Substitutions in a minibinder against a DUF5830 family protein

The target is a DUF5830 family protein from Halocatena marina.

Target sequence: MSDDPIEIGVQLLERLEHAELSLAETIDRLETITTHPATTRAILETAQARGIIERDGATVKPVGGRFLQFQSEVITKDGDFTCRRCGSQLSTGYFMRLEAGEHGPFGSTCIRKVTGRE

Starting binder sequence: DRLEDFKKYFAKLYKEFKKKYGDAAEPYKEEYDKAVKKLEKDPDNDIAWDYALIVPEHMARRLAKN

All structures and outcomes here are computed rather than measured, and real binding may differ.

Round 1 changes the binder's tyrosine 28 to tryptophan. In the second helix, Tyr28 rests against target Pro37 and hydrogen bonds to the backbone of Thr35. The substitution probably leaves the binder holding the target far less tightly. No reliable bound arrangement emerges, perhaps because tryptophan is bulkier and lacks the tyrosine hydroxyl.

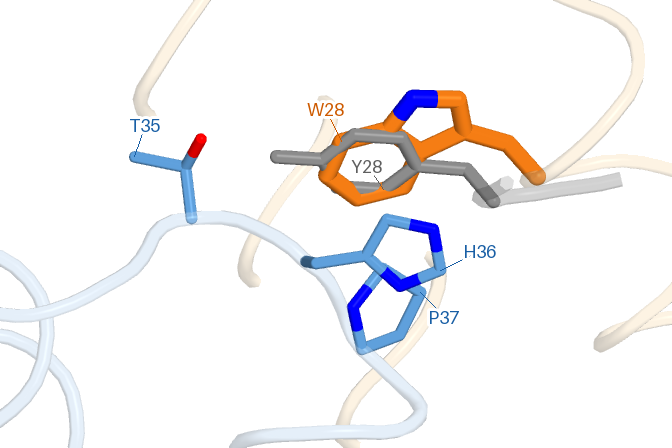
Tyrosine 28 (gray) to tryptophan (orange), with target Thr35, His36 and Pro37 (blue). Here and below, any dashes link polar atoms that lie close in one sampled model; the text goes by what most predictions agree on, which may be fewer bonds.

Round 2 changes arginine 61 to glutamine in the third helix. Arg61 touches target Ile27 and forms salt bridges with target Asp28 and Glu31. Swapped into the reference, the best design so far, glutamine leaves predicted binding about the same and is not kept. It hydrogen bonds to Asp28, which suggests that a neutral donor can stand in for the positive charge.

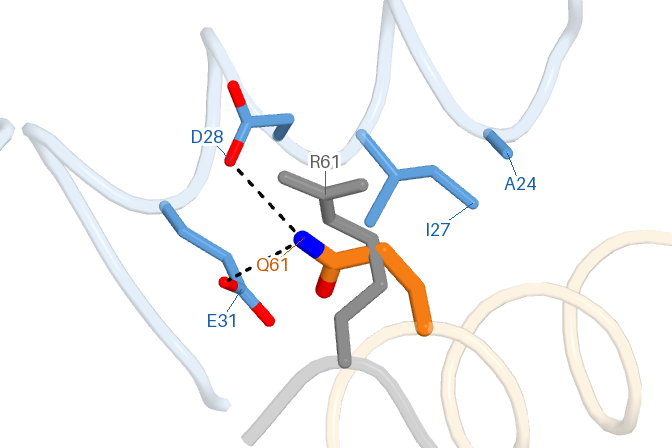
Arginine 61 to glutamine, with target Ile27, Asp28 and Glu31.

Round 3 changes tyrosine 51 to asparagine, also in the third helix. Tyr51 lies against target Arg41 and Glu45 and hydrogen bonds to Gln48. The binder with asparagine is a stronger predicted hit and becomes the reference. Asn51 still touches Arg41 and now hydrogen bonds to Glu45 and Arg55. An amide both donates and accepts hydrogen bonds, which plausibly suits these oppositely charged neighbors.

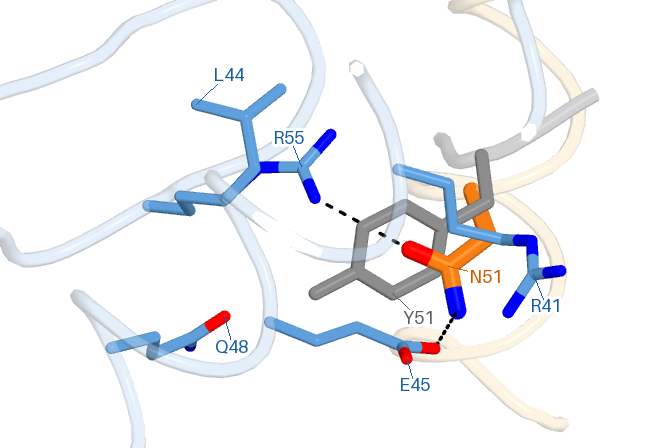
Tyrosine 51 to asparagine, with target Arg41, Glu45, Gln48 and Arg55.

For round 4, consider histidine 58 to leucine. This third-helix histidine touches target Ile27, Glu31 and Thr35 and hydrogen bonds to that glutamate. Relative to the reference, predicted affinity is lowered. Leu58 meets target Ile27, Glu31 and Pro37 but gives up Thr35 and the hydrogen bond, so nonpolar contact alone seems insufficient.

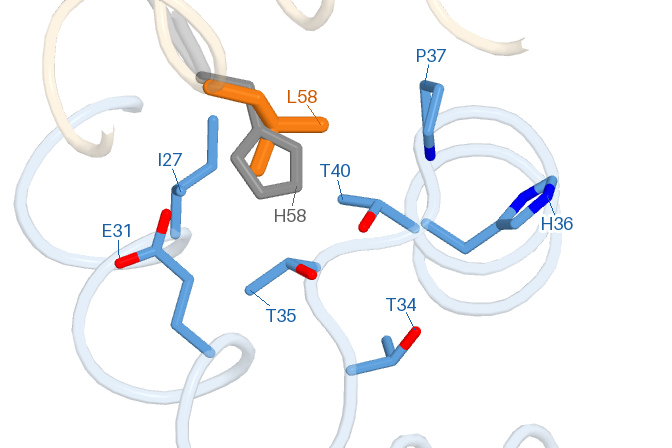
Histidine 58 to leucine, with target Ile27, Glu31, Thr35 and Pro37.

Round 5 changes the binder's own glutamate 31 to methionine. From the second helix, this glutamate touches target Pro37 and Ala38 and forms a salt bridge with Arg41. The substitution sharply decreases predicted affinity. Methionine cannot make the salt bridge, but with no dependable model of the complex, the cause is unclear.

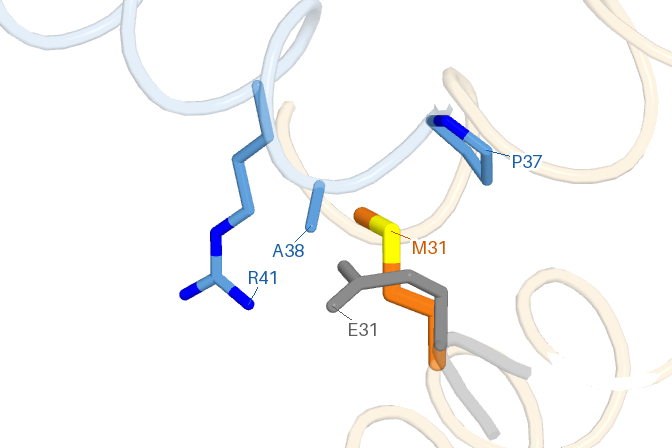
Binder glutamate 31 to methionine, with target Pro37, Ala38 and Arg41.

Round 6 changes asparagine 51 to glutamate, replacing the hydrogen bond partner of target Glu45 and Arg55. The binder probably holds the target less tightly, and Asn51 stays. Glu51 still touches Arg41, but it loses the hydrogen bonds and puts a negative charge near Glu45, which likely repels it.

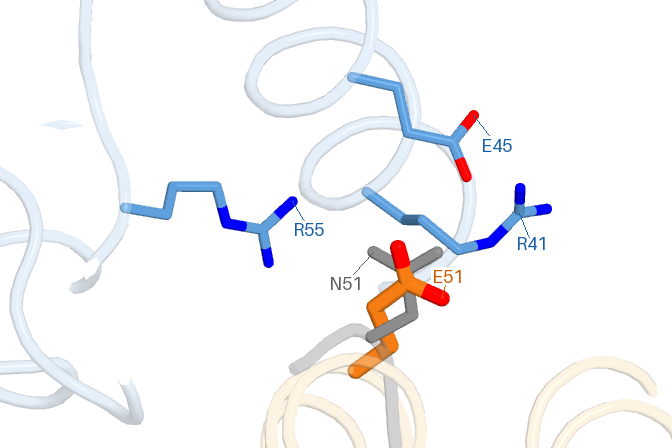
Asparagine 51 to glutamate, with target Arg41, Glu45 and Arg55.

Round 7 changes histidine 58 to proline, at the contact with target Ile27, Glu31 and Thr35. Swapped into the reference, proline severely impairs predicted binding. It reaches only Ile27, and binder Lys65 loses its salt bridge to target Glu31. Lacking a backbone amide hydrogen, proline may also distort the helix.

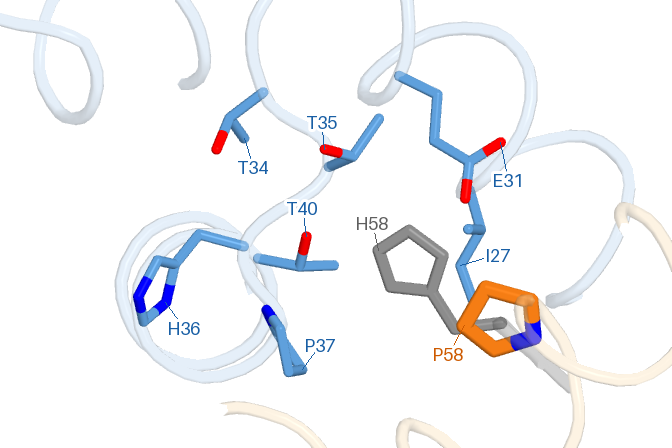
Histidine 58 to proline, with target Ile27, Glu31 and Thr35.

Round 8 changes isoleucine 54 to asparagine. Ile54 projects from the third helix against target Thr40, Arg41 and Leu44. The binder with asparagine is a far weaker predicted hit, and its placement on the target is uncertain. A polar amide is probably a poor match for Leu44 and the carbon-rich parts of Thr40 and Arg41.

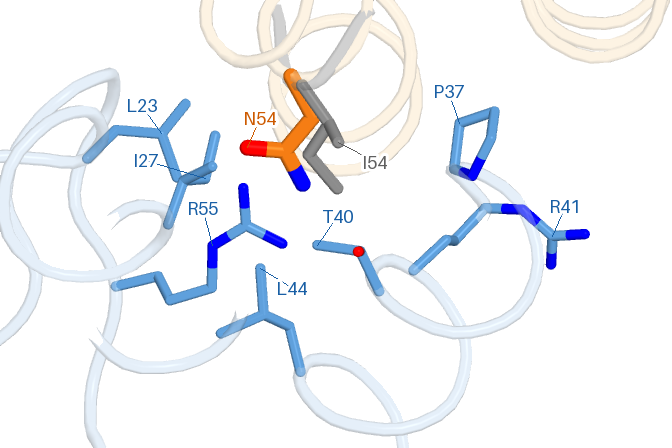
Isoleucine 54 to asparagine, with target Thr40, Arg41 and Leu44.

For round 9, consider binder glutamate 31 to aspartate, where the glutamate spans target Pro37, Ala38 and Arg41. Predicted affinity falls below that of the reference. Asp31 keeps the salt bridge and the Ala38 contact but no longer reaches Pro37. Charge alone appears insufficient, and the shorter reach may be the cost.

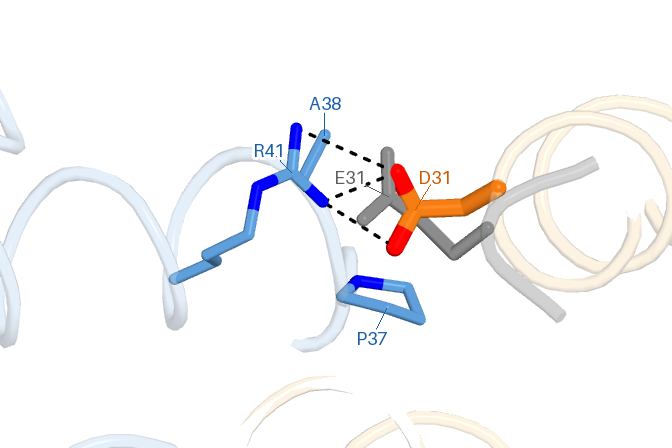
Binder glutamate 31 to aspartate, with target Pro37, Ala38 and Arg41.

Round 10 changes isoleucine 54 to serine, again facing target Thr40, Arg41 and Leu44. The substitution greatly decreases predicted affinity and yields no trustworthy complex. Small, polar serine likely leaves the space against Leu44 unfilled.

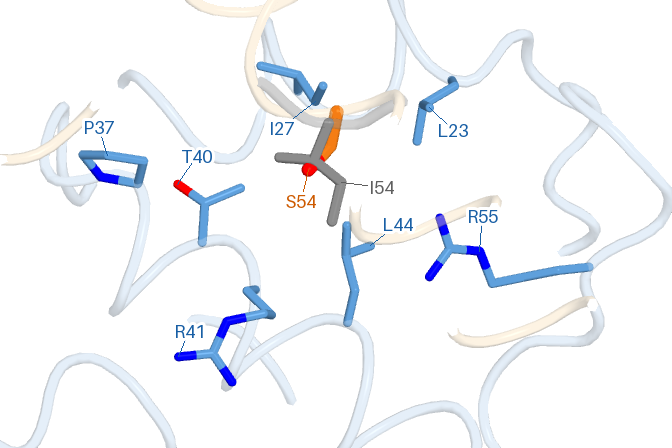
Isoleucine 54 to serine, with target Thr40, Arg41 and Leu44.

Round 11 changes isoleucine 54 to glutamate, bringing an acid to the same Thr40, Arg41 and Leu44 patch. The binder probably holds the target far less tightly, and no clear docking is found. Any attraction to Arg41 apparently fails to repay the cost of shielding a charge from water.

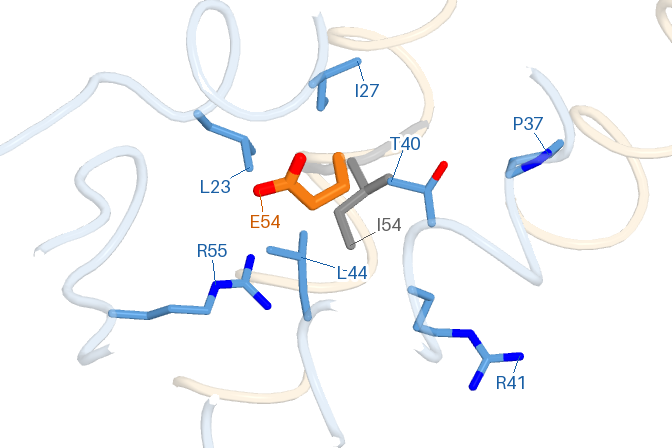
Isoleucine 54 to glutamate, with target Thr40, Arg41 and Leu44.

Round 12 changes binder glutamate 31 to phenylalanine, replacing the salt bridge partner of target Arg41. Swapped into the reference, the ring leaves predicted binding about the same and is not kept. Phe31 lies against Pro37, Ala38 and Arg41, while binder Ile54 and Val55 gain contact with Pro37. Covering this surface may make up for the salt bridge, though the contacts do not explain why methionine fares so much worse.

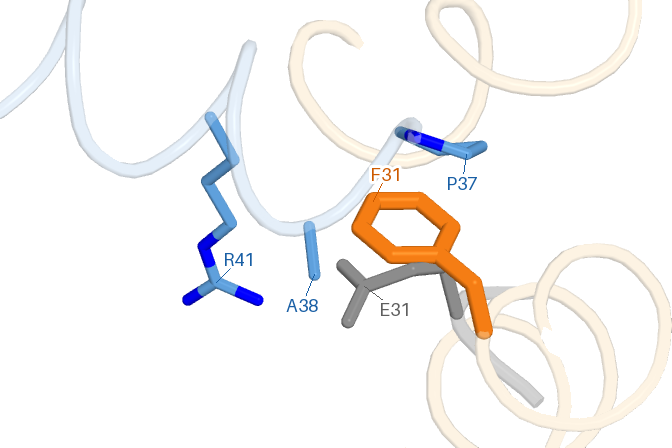
Binder glutamate 31 to phenylalanine, with target Pro37, Ala38 and Arg41.

Round 13 changes isoleucine 54 to arginine, bringing a long, basic side chain to target Thr40, Arg41 and Leu44. The binder with arginine is a far weaker predicted hit, with no convincing bound structure. Neither charge nor a neutral polar group is tolerated here, which points to a need for hydrophobic contact.

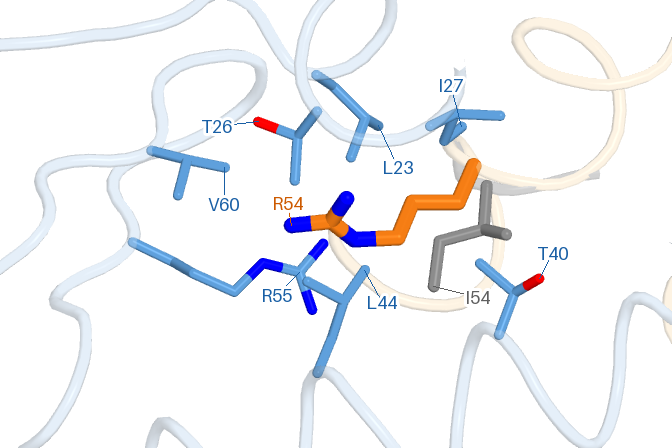
Isoleucine 54 to arginine, with target Ile27, Thr40, Leu44 and Arg55.

For round 14, consider histidine 58 to tryptophan, a larger ring in place of the one touching target Ile27, Glu31 and Thr35. Predicted affinity is greatly lowered, and the complex cannot be modelled reliably. Tryptophan can donate a hydrogen bond too, but it may be too large for the site.

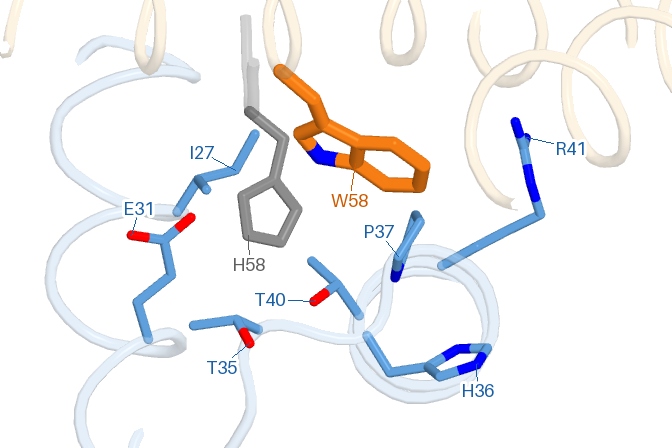
Histidine 58 to tryptophan, with target Ile27, Glu31, Thr35 and Pro37.

Round 15 changes arginine 61 to histidine. In the current reference, Arg61 touches target Asp28 and forms a salt bridge with it. The substitution increases predicted affinity and is carried forward. His61 stays against Asp28 and hydrogen bonds to target Glu31, while binder Glu57 regains contact with target Ala24 and Ile27. A compact donor may let the helix sit better along this acidic edge.

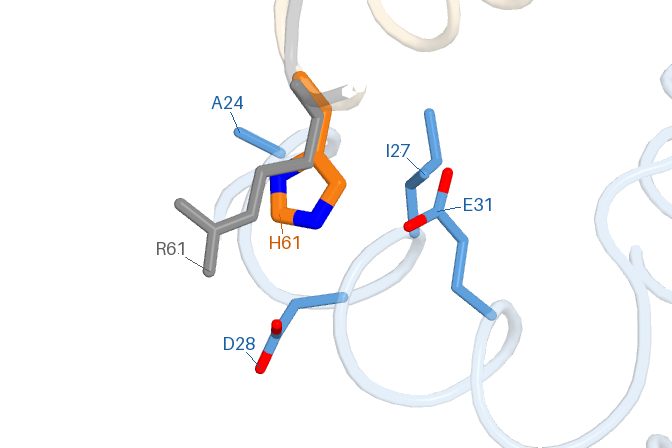
Arginine 61 to histidine, with target Ala24, Ile27, Asp28 and Glu31.

Round 16 changes aspartate 50 to glutamine in the third helix. Asp50 hydrogen bonds to the backbone of target Gly57 and makes a backbone-mediated hydrogen bond with Arg55. The binder probably holds the target far more tightly, and it becomes the reference. Gln50 touches target Leu23 and Arg55 and hydrogen bonds to Arg55 and the backbones of Gly57 and Thr59. Binder Ile47 also comes against Arg55. Extra length and an amide that can donate to backbone carbonyls likely suit this strand and loop.

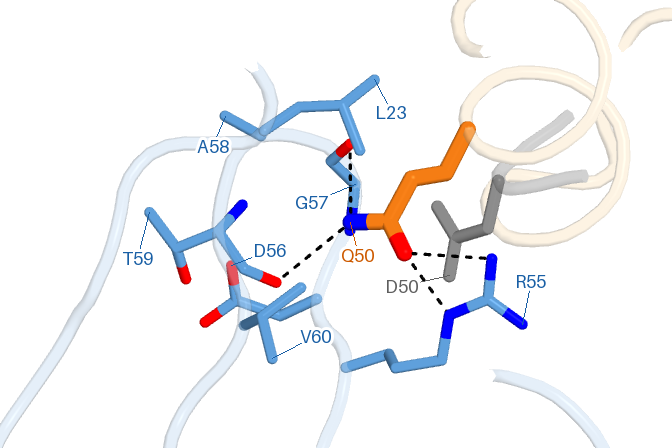
Aspartate 50 to glutamine, with target Leu23, Arg55, Gly57 and Thr59.

Round 17 changes histidine 58 to asparagine. His58 now touches target Ile27, Glu31, Thr35, Pro37 and Thr40, with hydrogen bonds to Glu31 and Thr40. Swapped into the reference, asparagine impairs predicted binding and is dropped. It retains only the Ile27 contact, suggesting that the site needs histidine's shape as well as its polarity.

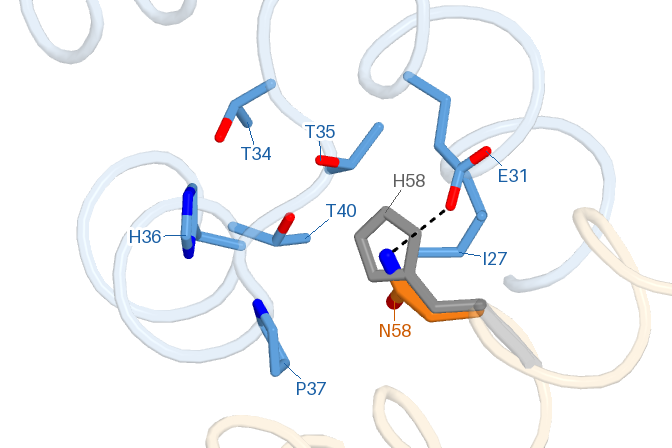
Histidine 58 to asparagine, with target Ile27, Glu31, Thr35, Pro37 and Thr40.

The best design overall comes from round 16 and carries aspartate 50 to glutamine, tyrosine 51 to asparagine and arginine 61 to histidine. It is predicted to bind far better than the starting binder, and its interface is modelled with confidence.

Final binder sequence: DRLEDFKKYFAKLYKEFKKKYGDAAEPYKEEYDKAVKKLEKDPDNDIAWQNALIVPEHMAHRLAKN

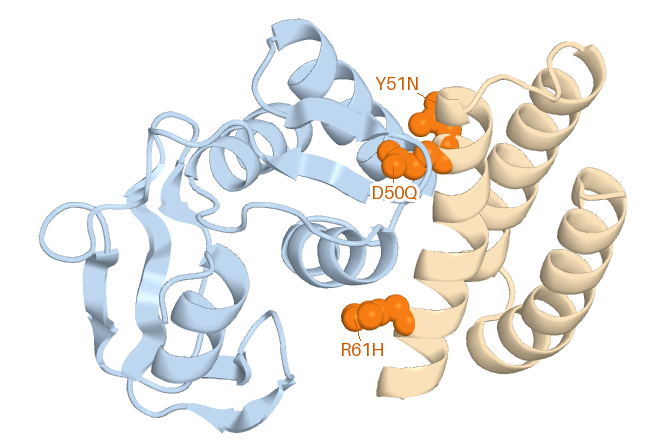
The final complex, with the target in pale blue, the binder in pale orange and side chains that differ from the start as orange spheres.

The predictions favor an interface built around binder Ile54 and His58. Position 54 appears to need a hydrophobic side chain against target Pro37, Thr40, Arg41 and Leu44, though no other hydrophobic residue is tested. Polar and charged replacements are best avoided. Position 58 favors histidine, which fits between target Ile27 and Pro37 while hydrogen bonding to target Glu31 and Thr40. Leucine and asparagine fall short there, and proline and tryptophan far more so.

Around that center, the predictions favor hydrogen bonding side chains without a fixed charge. These are glutamine at binder position 50 for target Arg55 and the nearby backbone, asparagine at 51 for target Glu45 and Arg55, and histidine at 61 for target Asp28 and Glu31. An acid at 51, close to Glu45, is disfavored. On the binder's second helix, the predictions favor tyrosine over tryptophan at 28, beside target Thr35 and Pro37. At binder position 31 they favor glutamate or phenylalanine, which both reach target Pro37, Ala38 and Arg41, over aspartate and especially methionine.